Q: The target is a LysR family transcriptional regulator from Actinomycetes, possibly a single domain: MEHRDIEIFLALAEELHFGRTAGQLHVSPARVSQAIKKQERAIGAELFARTSRNVRLTLAGEQLRADLIPVYRGLRVGICGRLW

The starting binder is an antibody Fv, numbered sequentially along each chain: VH: QVQLVQSGGEVKKPGASVKVSCKASGYTSTDAAYSWVRQAPGQGLEWMGWIFVSDGETNYEQKFQGRVTMTTDTSTGTAYMELRSLTSDDTAVYYCARNDPGHQKSEDYEIKEVWGQGTTVTVSS VL: DIQLTQSPDSLAVSLGERATINCKSSQSLYYSYNGKNDLAWYQQKPGQPPKLLIYWASTRASGVPDRFSGSGSGTDFTLTISSLQAEDVAVYYCQQDFSNPLTFGGGTKVDIK

Predicted structure:
Amino acid sequence: MEHRDIEIFLALAEELHFGRTAGQLHVSPARVSQAIKKQERAIGAELFARTSRNVRLTLAGEQLRADLIPVYRGLRVGICGRLW
Amino acid sequence: QVQLVQSGGEVKKPGASVKVSCKASGYTSTDAAYSWVRQAPGQGLEWMGWIFVSDGETNYEQKFQGRVTMTTDTSTGTAYMELRSLTSDDTAVYYCARNDPGHQKSEDYEIKEVWGQGTTVTVSS
Amino acid sequence: DIQLTQSPDSLAVSLGERATINCKSSQSLYYSYNGKNDLAWYQQKPGQPPKLLIYWASTRASGVPDRFSGSGSGTDFTLTISSLQAEDVAVYYCQQDFSNPLTFGGGTKVDIK
């Protein structure tokens, strides 16, 4: 899972809104959707339930979010503090 | 401030197809979803499916899978629903609804939802 | 699939009196991450499209009079019209937006007694 994919996942998990997530990350909503679908295929489970009015994390999505927060923090420390 | 205008009513024979249009007028975003809902005479509301404008993702109710196709044309601001292999059980008013998903964790975002006027499709021999 | 059961099928209420409509879901509609229930209420008058009244179980849509209120959580939901007006004669539907396929209740017809 690439750093950008982690960013997209965590931003969508916070916003629960594809368009706002796309705007925050300066990508298209289609790019956000493609990134999430790629992650879902890799994991073999849906991470978000999308209806016409709502976006929700699935149980798998909640677990992935919990797993990724410490990893994402470690990547930021590595990029900003140790590698640069 | 968005209005949805649907195409006119149609009379069809069994086995034919119908394609209903739903044109948005006024300001529109690419963040919207269109839902299609039908109502047979004297009956309740039946959800058929939805489509997101931004990525073309669809979700169809199982009974329509294989004979419904929902599309959008962003250049004209129009959504379409095509229903194939019509039977008399498909006689209904067909509605489109457009909504922007609300922000689940912020009071700054309200769910905005607009409905078209409906399109009557009559299937008879 | 999530089934929604409305009760009663119809009711007649005197002008200015309270109308109460119930909706029971076969599964919880509560999303603990944001604390919201993904249930909506619609009003439909003859010859008109449905009109969204309530979303997230209790939030009134813009322009909806405050005599309309929604309550409940999980599987049990209620639409209340605190003082029925003549223009409130309609069929009312609950709808869940928790998971696909989206589903409606069977409807409740409200008439003036």

Where do they meet?

A: Mainly along the target's Arg50 to Leu57 stretch, which is rich in arginine, and on nearby helices. All structures and binding effects here are computed, not measured.

Q: Take light-chain Tyr33 to Phe, Asp38 to Asn and Asn100 to Asp. Tyr33 hydrogen-bonds to target Ala13 and Arg65, Asn100 bonds to target Arg50's backbone, and Asp38 grazes the target. Stronger, weaker or unchanged?

A: Predicted much weaker. Phe33 keeps only packing on target Leu57, and Asp100 loses the backbone bond. Those losses probably outweigh Asn38's new bond to target Asn54.

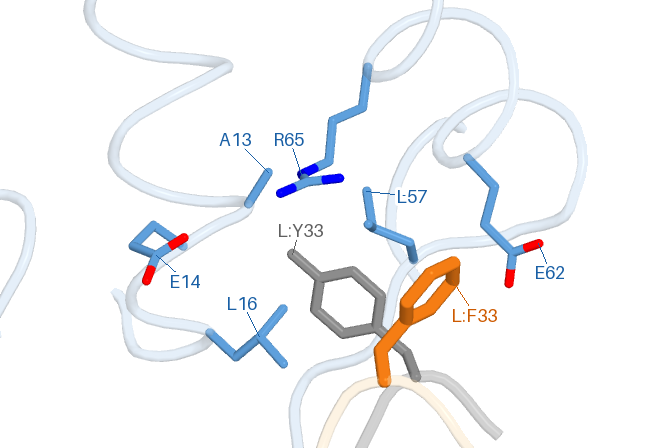
Light-chain Tyr33 to Phe near target Ala13, Leu57 and Arg65, with the old side chain gray, the new orange and the target blue. The close-ups each come from a single predicted structure, whose polar contacts are dashed; a bond that most other predictions lack is treated as absent in the text.

Q: Do heavy-chain Ser29 to Phe and light-chain Ser99 to Thr and Leu102 to Glu affect binding? Only Leu102 has a firm contact, with target Thr51.

A: Yes, they are predicted to weaken it. The binder shifts pose, with Thr99 against target Arg41 and the other two lacking steady contacts. No single edit can be blamed.

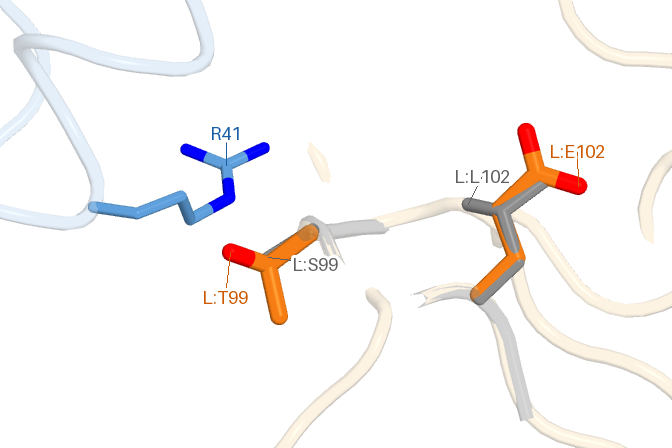
Light-chain Ser99 to Thr and Leu102 to Glu with target Arg41, the old binder overlaid on the new pose.

Q: Heavy-chain Asp55 bonds to target Ser33 and pairs with Arg50. Do Asp55 to Leu and light-chain Leu102 to Asn, beside target Thr51, make the binder less sticky?

A: Yes, in the model. Asn102 gains a hydrogen bond to target Ser52, but leucine cannot replace the aspartate's salt bridge, a likely cost.

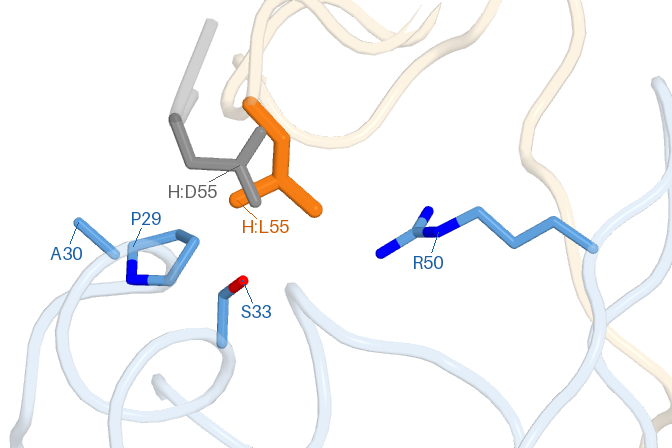
Heavy-chain Asp55 to Leu near target Ser33 and Arg50.

Q: Is heavy-chain Gln104 to Asp with light-chain Asn100 to Asp an improvement or a regression? Gln104 has no steady contact, while Asn100 bonds to target Arg50's backbone.

A: A predicted regression. Asp104 finds no partner, and Asp100 again loses the bond, perhaps because aspartate lacks the amide's hydrogen donor.

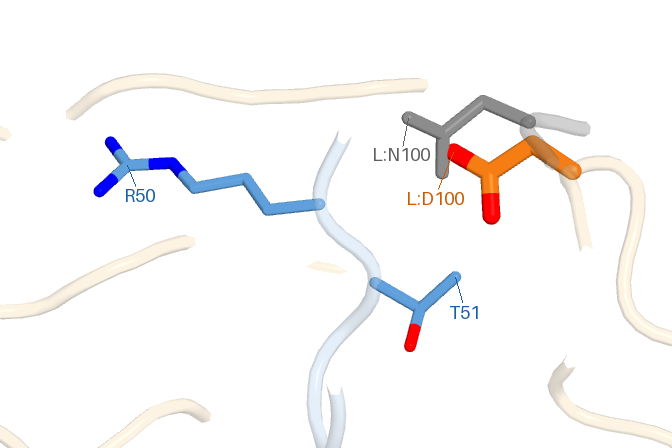
Light-chain Asn100 to Asp near target Arg50 and Thr51.

Q: Evaluate heavy-chain Phe52 to Gln with Glu57 to Tyr. Phe52 lies against target Arg50 and Thr51, and Glu57 pairs with target Lys37 and Arg50.

A: A worse binder, by prediction. Tyr57 rests on Arg50 without either salt bridge, and Gln52 hardly reaches it. This basic patch seems to want both ring and acid.

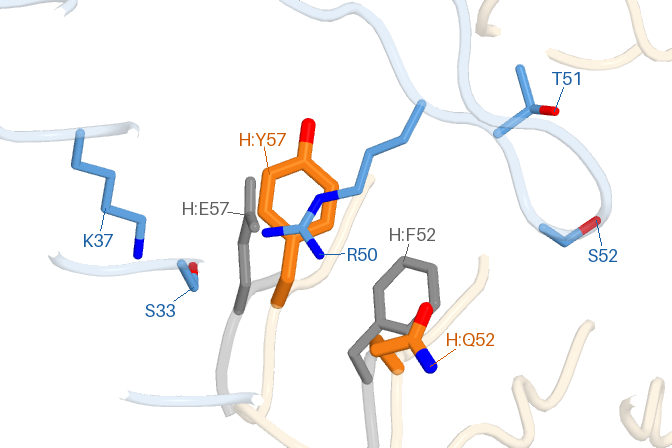
Heavy-chain Phe52 to Gln and Glu57 to Tyr near target Lys37, Arg50 and Thr51.

Q: Light-chain Ser99 only brushes target Thr51 and Arg56. Would Ser99 to Gly improve, impair or maintain binding?

A: It is expected to maintain it. Glycine brushes the same residues, so the hydroxyl apparently adds little.

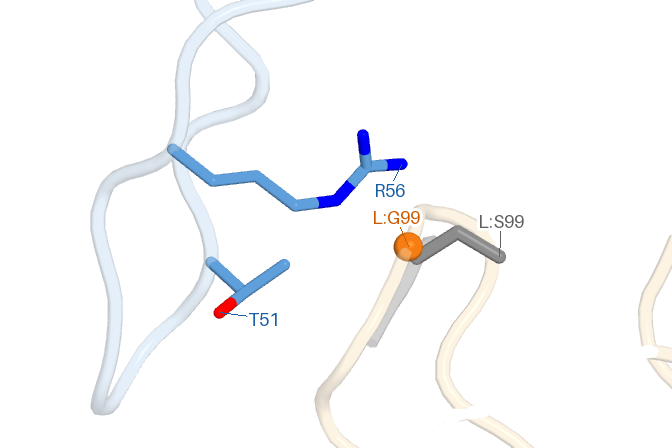
Light-chain Ser99 to Gly near target Thr51 and Arg56.

Q: Heavy-chain Asp31 bonds to target Gly19's backbone, and light-chain Leu102 touches target Thr51. Are Asp31 to Tyr and Leu102 to Phe stronger, weaker or unchanged?

A: Predicted weaker. Both rings make contact, but the Gly19 bond goes, as do light-chain Asp97's bonds to target Thr51 and the Arg53 backbone. Added bulk may disturb that network.

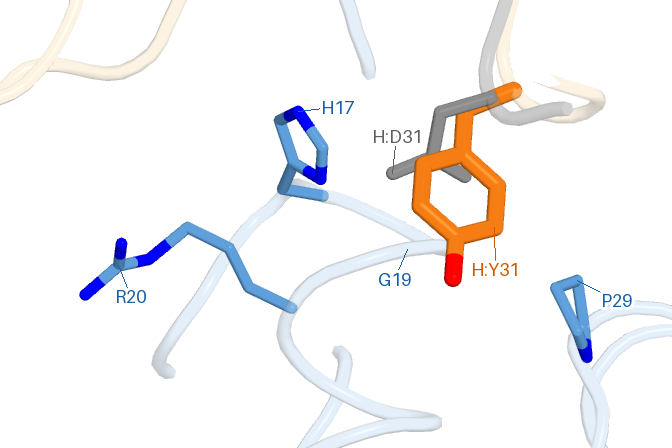
Heavy-chain Asp31 to Tyr near target Gly19 and Pro29.

Q: Heavy-chain Ile111 leans on target Arg53. Does Ile111 to Tyr do anything?

A: Not really, it is predicted neutral. Tyrosine adds a hydrogen bond to Arg53, possibly offset by heavy-chain Tyr109 leaving target Arg20.

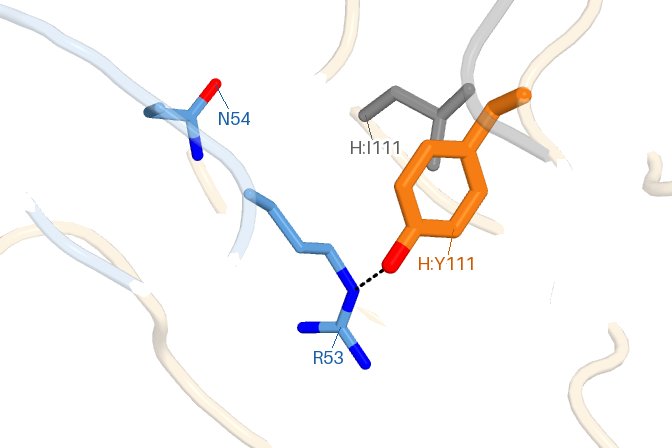
Heavy-chain Ile111 to Tyr near target Arg53.

Q: Do heavy-chain Gln104 to Glu and Tyr109 to Phe reduce stickiness? Of these, only Tyr109 holds a contact, with target Arg20.

A: No, it is modelled as about equally sticky. Glu104 stays unengaged and Phe109 keeps the contact, suggesting the hydroxyl is dispensable.

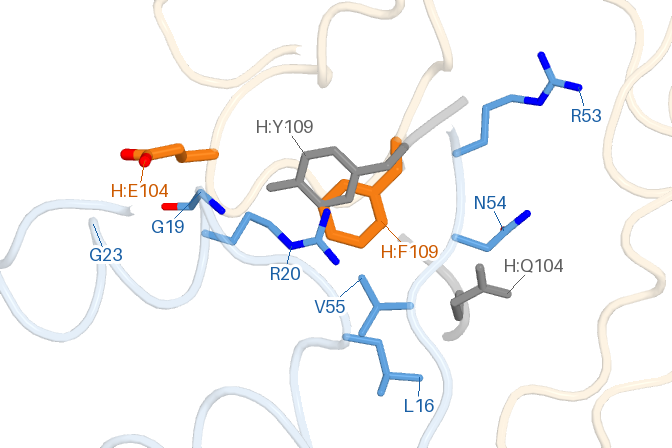
Heavy-chain Tyr109 to Phe and Gln104 to Glu, with target Arg20 and Arg53.

Q: Consider heavy-chain Ser54 to Asn and His103 to Tyr, with light-chain Tyr33 to Arg. Ser54 touches target Pro29, His103 has no steady partner, and Tyr33 bonds to target Ala13 and Arg65. Improvement or regression?

A: A predicted improvement, and all three edits enter the baseline. Tyr103 bonds to target Glu15 and lies against His17 and Arg20. Arg33 trades the tyrosine's bonds for a salt bridge to target Glu62, despite sitting near positive Arg65. Heavy-chain Asn54 still touches Pro29. The new polar contacts plausibly help, though the credit cannot be divided.

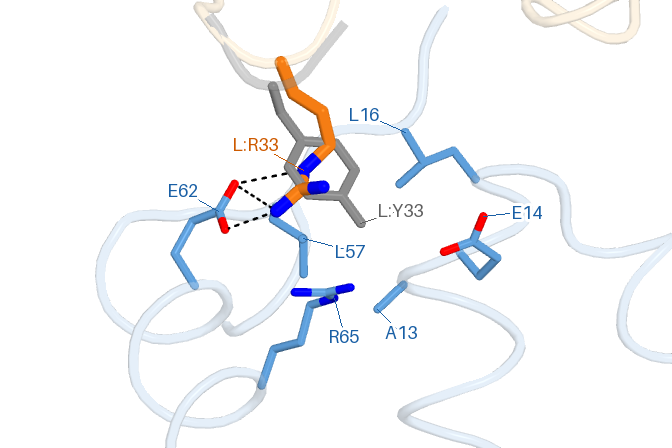
Light-chain Tyr33 to Arg near target Leu57, Glu62 and Arg65.

Q: Evaluate light-chain Ser99 to Thr alone, at the fringe of target Thr51 and Arg56.

A: Predicted equivalent. Threonine also just skims the surface, which probably explains the tolerance.

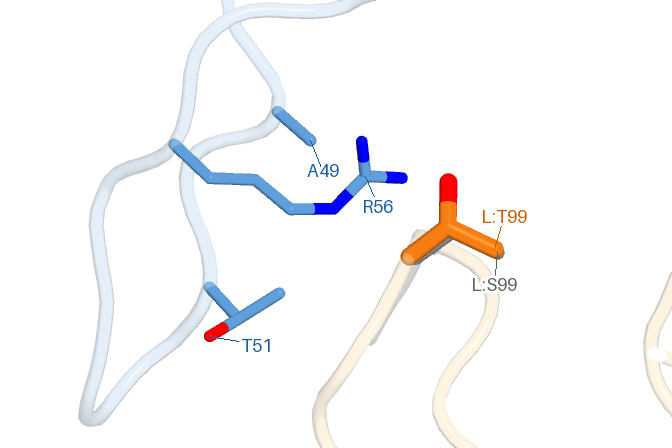
Light-chain Ser99 to Thr near target Ala49, Thr51 and Arg56.

Q: Estimate heavy-chain Asn99 to Asp, Pro101 to Ile and Ile111 to Tyr. Asn99 grazes target Ser52 and Arg53, and the other two press on Arg53.

A: They are expected to impair binding. Tyr111 bonds to Arg53 and Ile101's backbone to target His17, but heavy-chain Tyr103 loses its bond to target Glu15. The loop may settle less favorably.

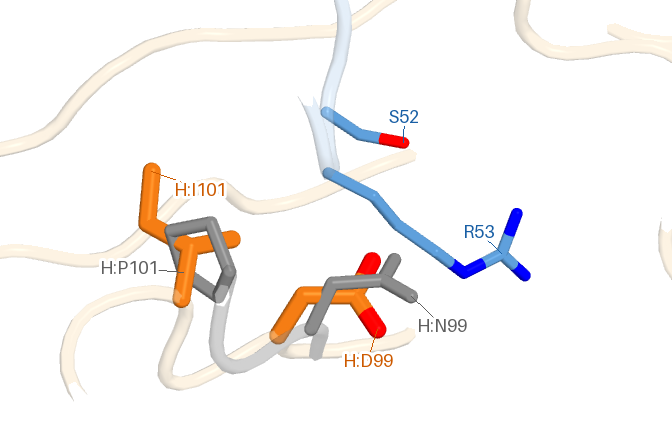
Heavy-chain Pro101 to Ile and Asn99 to Asp near target Ser52 and Arg53.

Q: Light-chain Leu102 still rests on target Thr51. Is Leu102 to Met stronger, weaker or unchanged?

A: No real change is predicted. Methionine only grazes target Thr51 and Ser52, so leucine's packing seems to be worth little.

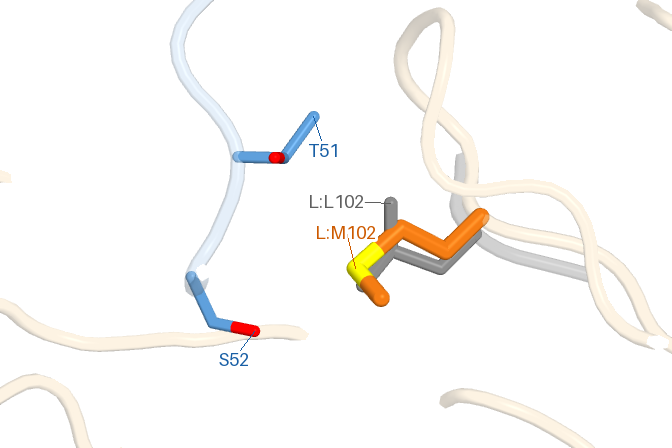
Light-chain Leu102 to Met near target Thr51 and Ser52.

Q: Do light-chain Phe98 to Pro and Ser99 to Arg matter? Phe98 holds target Arg56 by packing and a backbone hydrogen bond, while Ser99 is peripheral.

A: Yes, they weaken predicted binding. Pro98 keeps the packing but loses the bond, plausibly because proline has no backbone NH. Arg99 finds no partner on this positive surface.

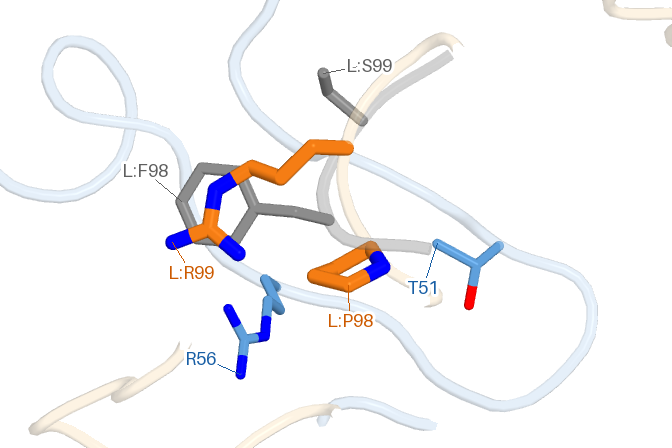
Light-chain Phe98 to Pro and Ser99 to Arg near target Thr51 and Arg56.

Q: Does light-chain Leu102 to Glu alone, replacing the contact with target Thr51, make the binder less sticky?

A: No, it is predicted stickier and joins the baseline. Glutamate bonds to both the side chain and backbone of target Ser52, probably a better fit for this polar loop. Its earlier appearance involved other edits and a different pose.

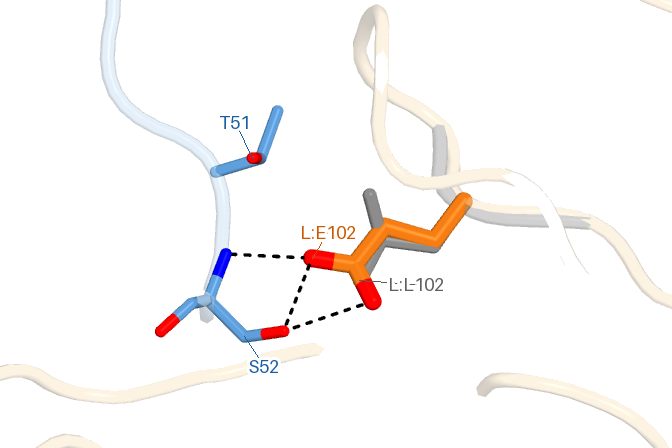
Light-chain Leu102 to Glu near target Thr51 and Ser52, the old binder overlaid on the new pose.

Q: Is heavy-chain Pro101 to Met with light-chain Asp38 to Leu an improvement or a regression? Pro101's backbone now bonds to target His17, and Asp38 to target Asn54.

A: Neither, it is computed to be on par. Met101 keeps its bond and reaches target Arg53, while Leu38 packs against target Asn54 and Arg56. Added packing may balance the lost Asn54 bond.

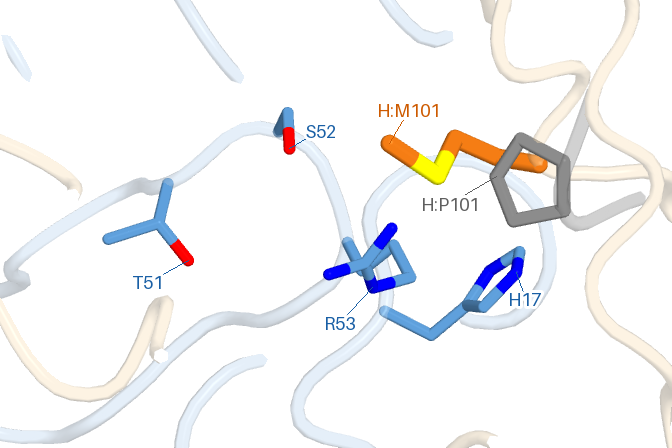
Heavy-chain Pro101 to Met near target His17 and Arg53.

Q: Evaluate heavy-chain Pro101 to Met with light-chain Ser99 to Thr, starting from that His17 bond and Ser99's glancing contacts.

A: Predicted equivalent. Met101 swaps the bond for packing on target His17 and Arg53, apparently an even trade, and Thr99 stays peripheral.

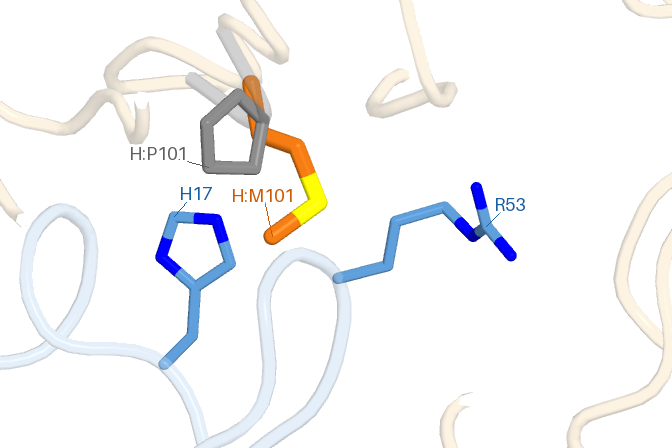
Heavy-chain Pro101 to Met beside target His17 and Arg53.

Q: Estimate heavy-chain Glu57 to Asp with light-chain Asp38 to Leu. Glu57 currently pairs only with target Arg50, and Asp38 bonds to target Asn54.

A: They are expected to improve binding, and both are kept. Asp57 bridges target Lys37 as well as Arg50, while Leu38 rests on Asn54. The shorter acid may fit better, though neither edit appears alone.

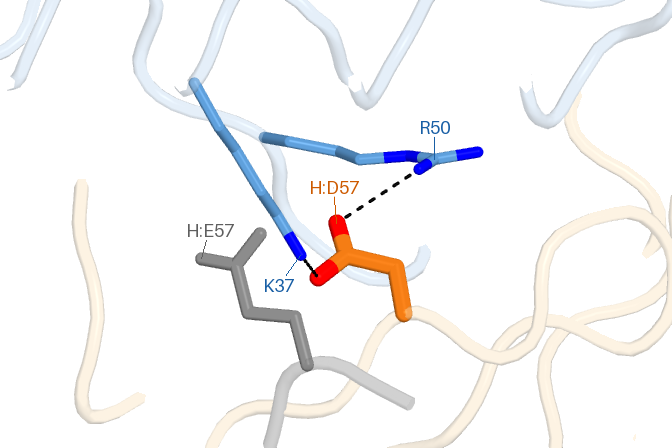
Heavy-chain Glu57 to Asp near target Lys37 and Arg50.

Q: Which design is best overall?

A: That variant, with a confidently modelled interface and predicted binding far better than the start. It carries heavy-chain Asn54, Asp57 and Tyr103, and light-chain Arg33, Leu38 and Glu102: VH: QVQLVQSGGEVKKPGASVKVSCKASGYTSTDAAYSWVRQAPGQGLEWMGWIFVNDGDTNYEQKFQGRVTMTTDTSTGTAYMELRSLTSDDTAVYYCARNDPGYQKSEDYEIKEVWGQGTTVTVSS VL: DIQLTQSPDSLAVSLGERATINCKSSQSLYYSRNGKNLLAWYQQKPGQPPKLLIYWASTRASGVPDRFSGSGSGTDFTLTISSLQAEDVAVYYCQQDFSNPETFGGGTKVDIK

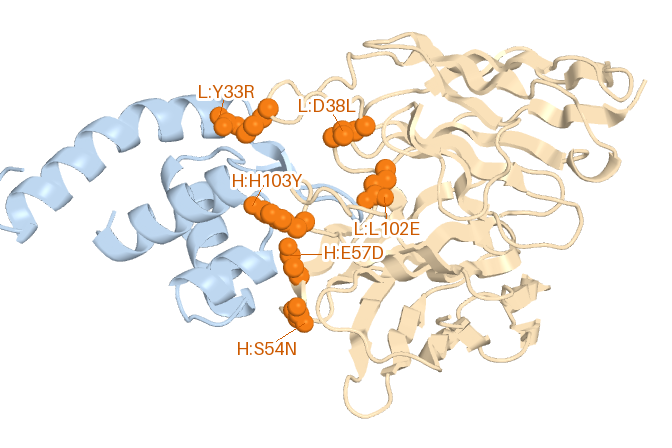
The final complex, target pale blue and binder pale orange, with changed side chains as orange spheres.

Q: What does this target want from a binder?

A: The predictions favor acids facing its basic residues: heavy-chain Asp55 and Asp57 at the Arg50 and Lys37 patch, and heavy-chain Glu113 and light-chain Asp97 at Arg53. Heavy-chain Trp50 and Phe52 supply rings against target Arg50 and Thr51. Light-chain Asn100, Glu102 and Phe98's backbone provide hydrogen bonds to target Arg50, Ser52 and Arg56 respectively.

On the helices, the favored designs place heavy-chain Tyr103 by target Glu15 and light-chain Arg33 by target Glu62. Light-chain position 99 tolerates small residues.

The predictions, mostly from combined edits, argue against removing the acids at heavy-chain 55 and 57, or placing proline at light-chain 98, aspartate at 100 or phenylalanine at 33 or 102. An added acid seems useful only where it finds a partner.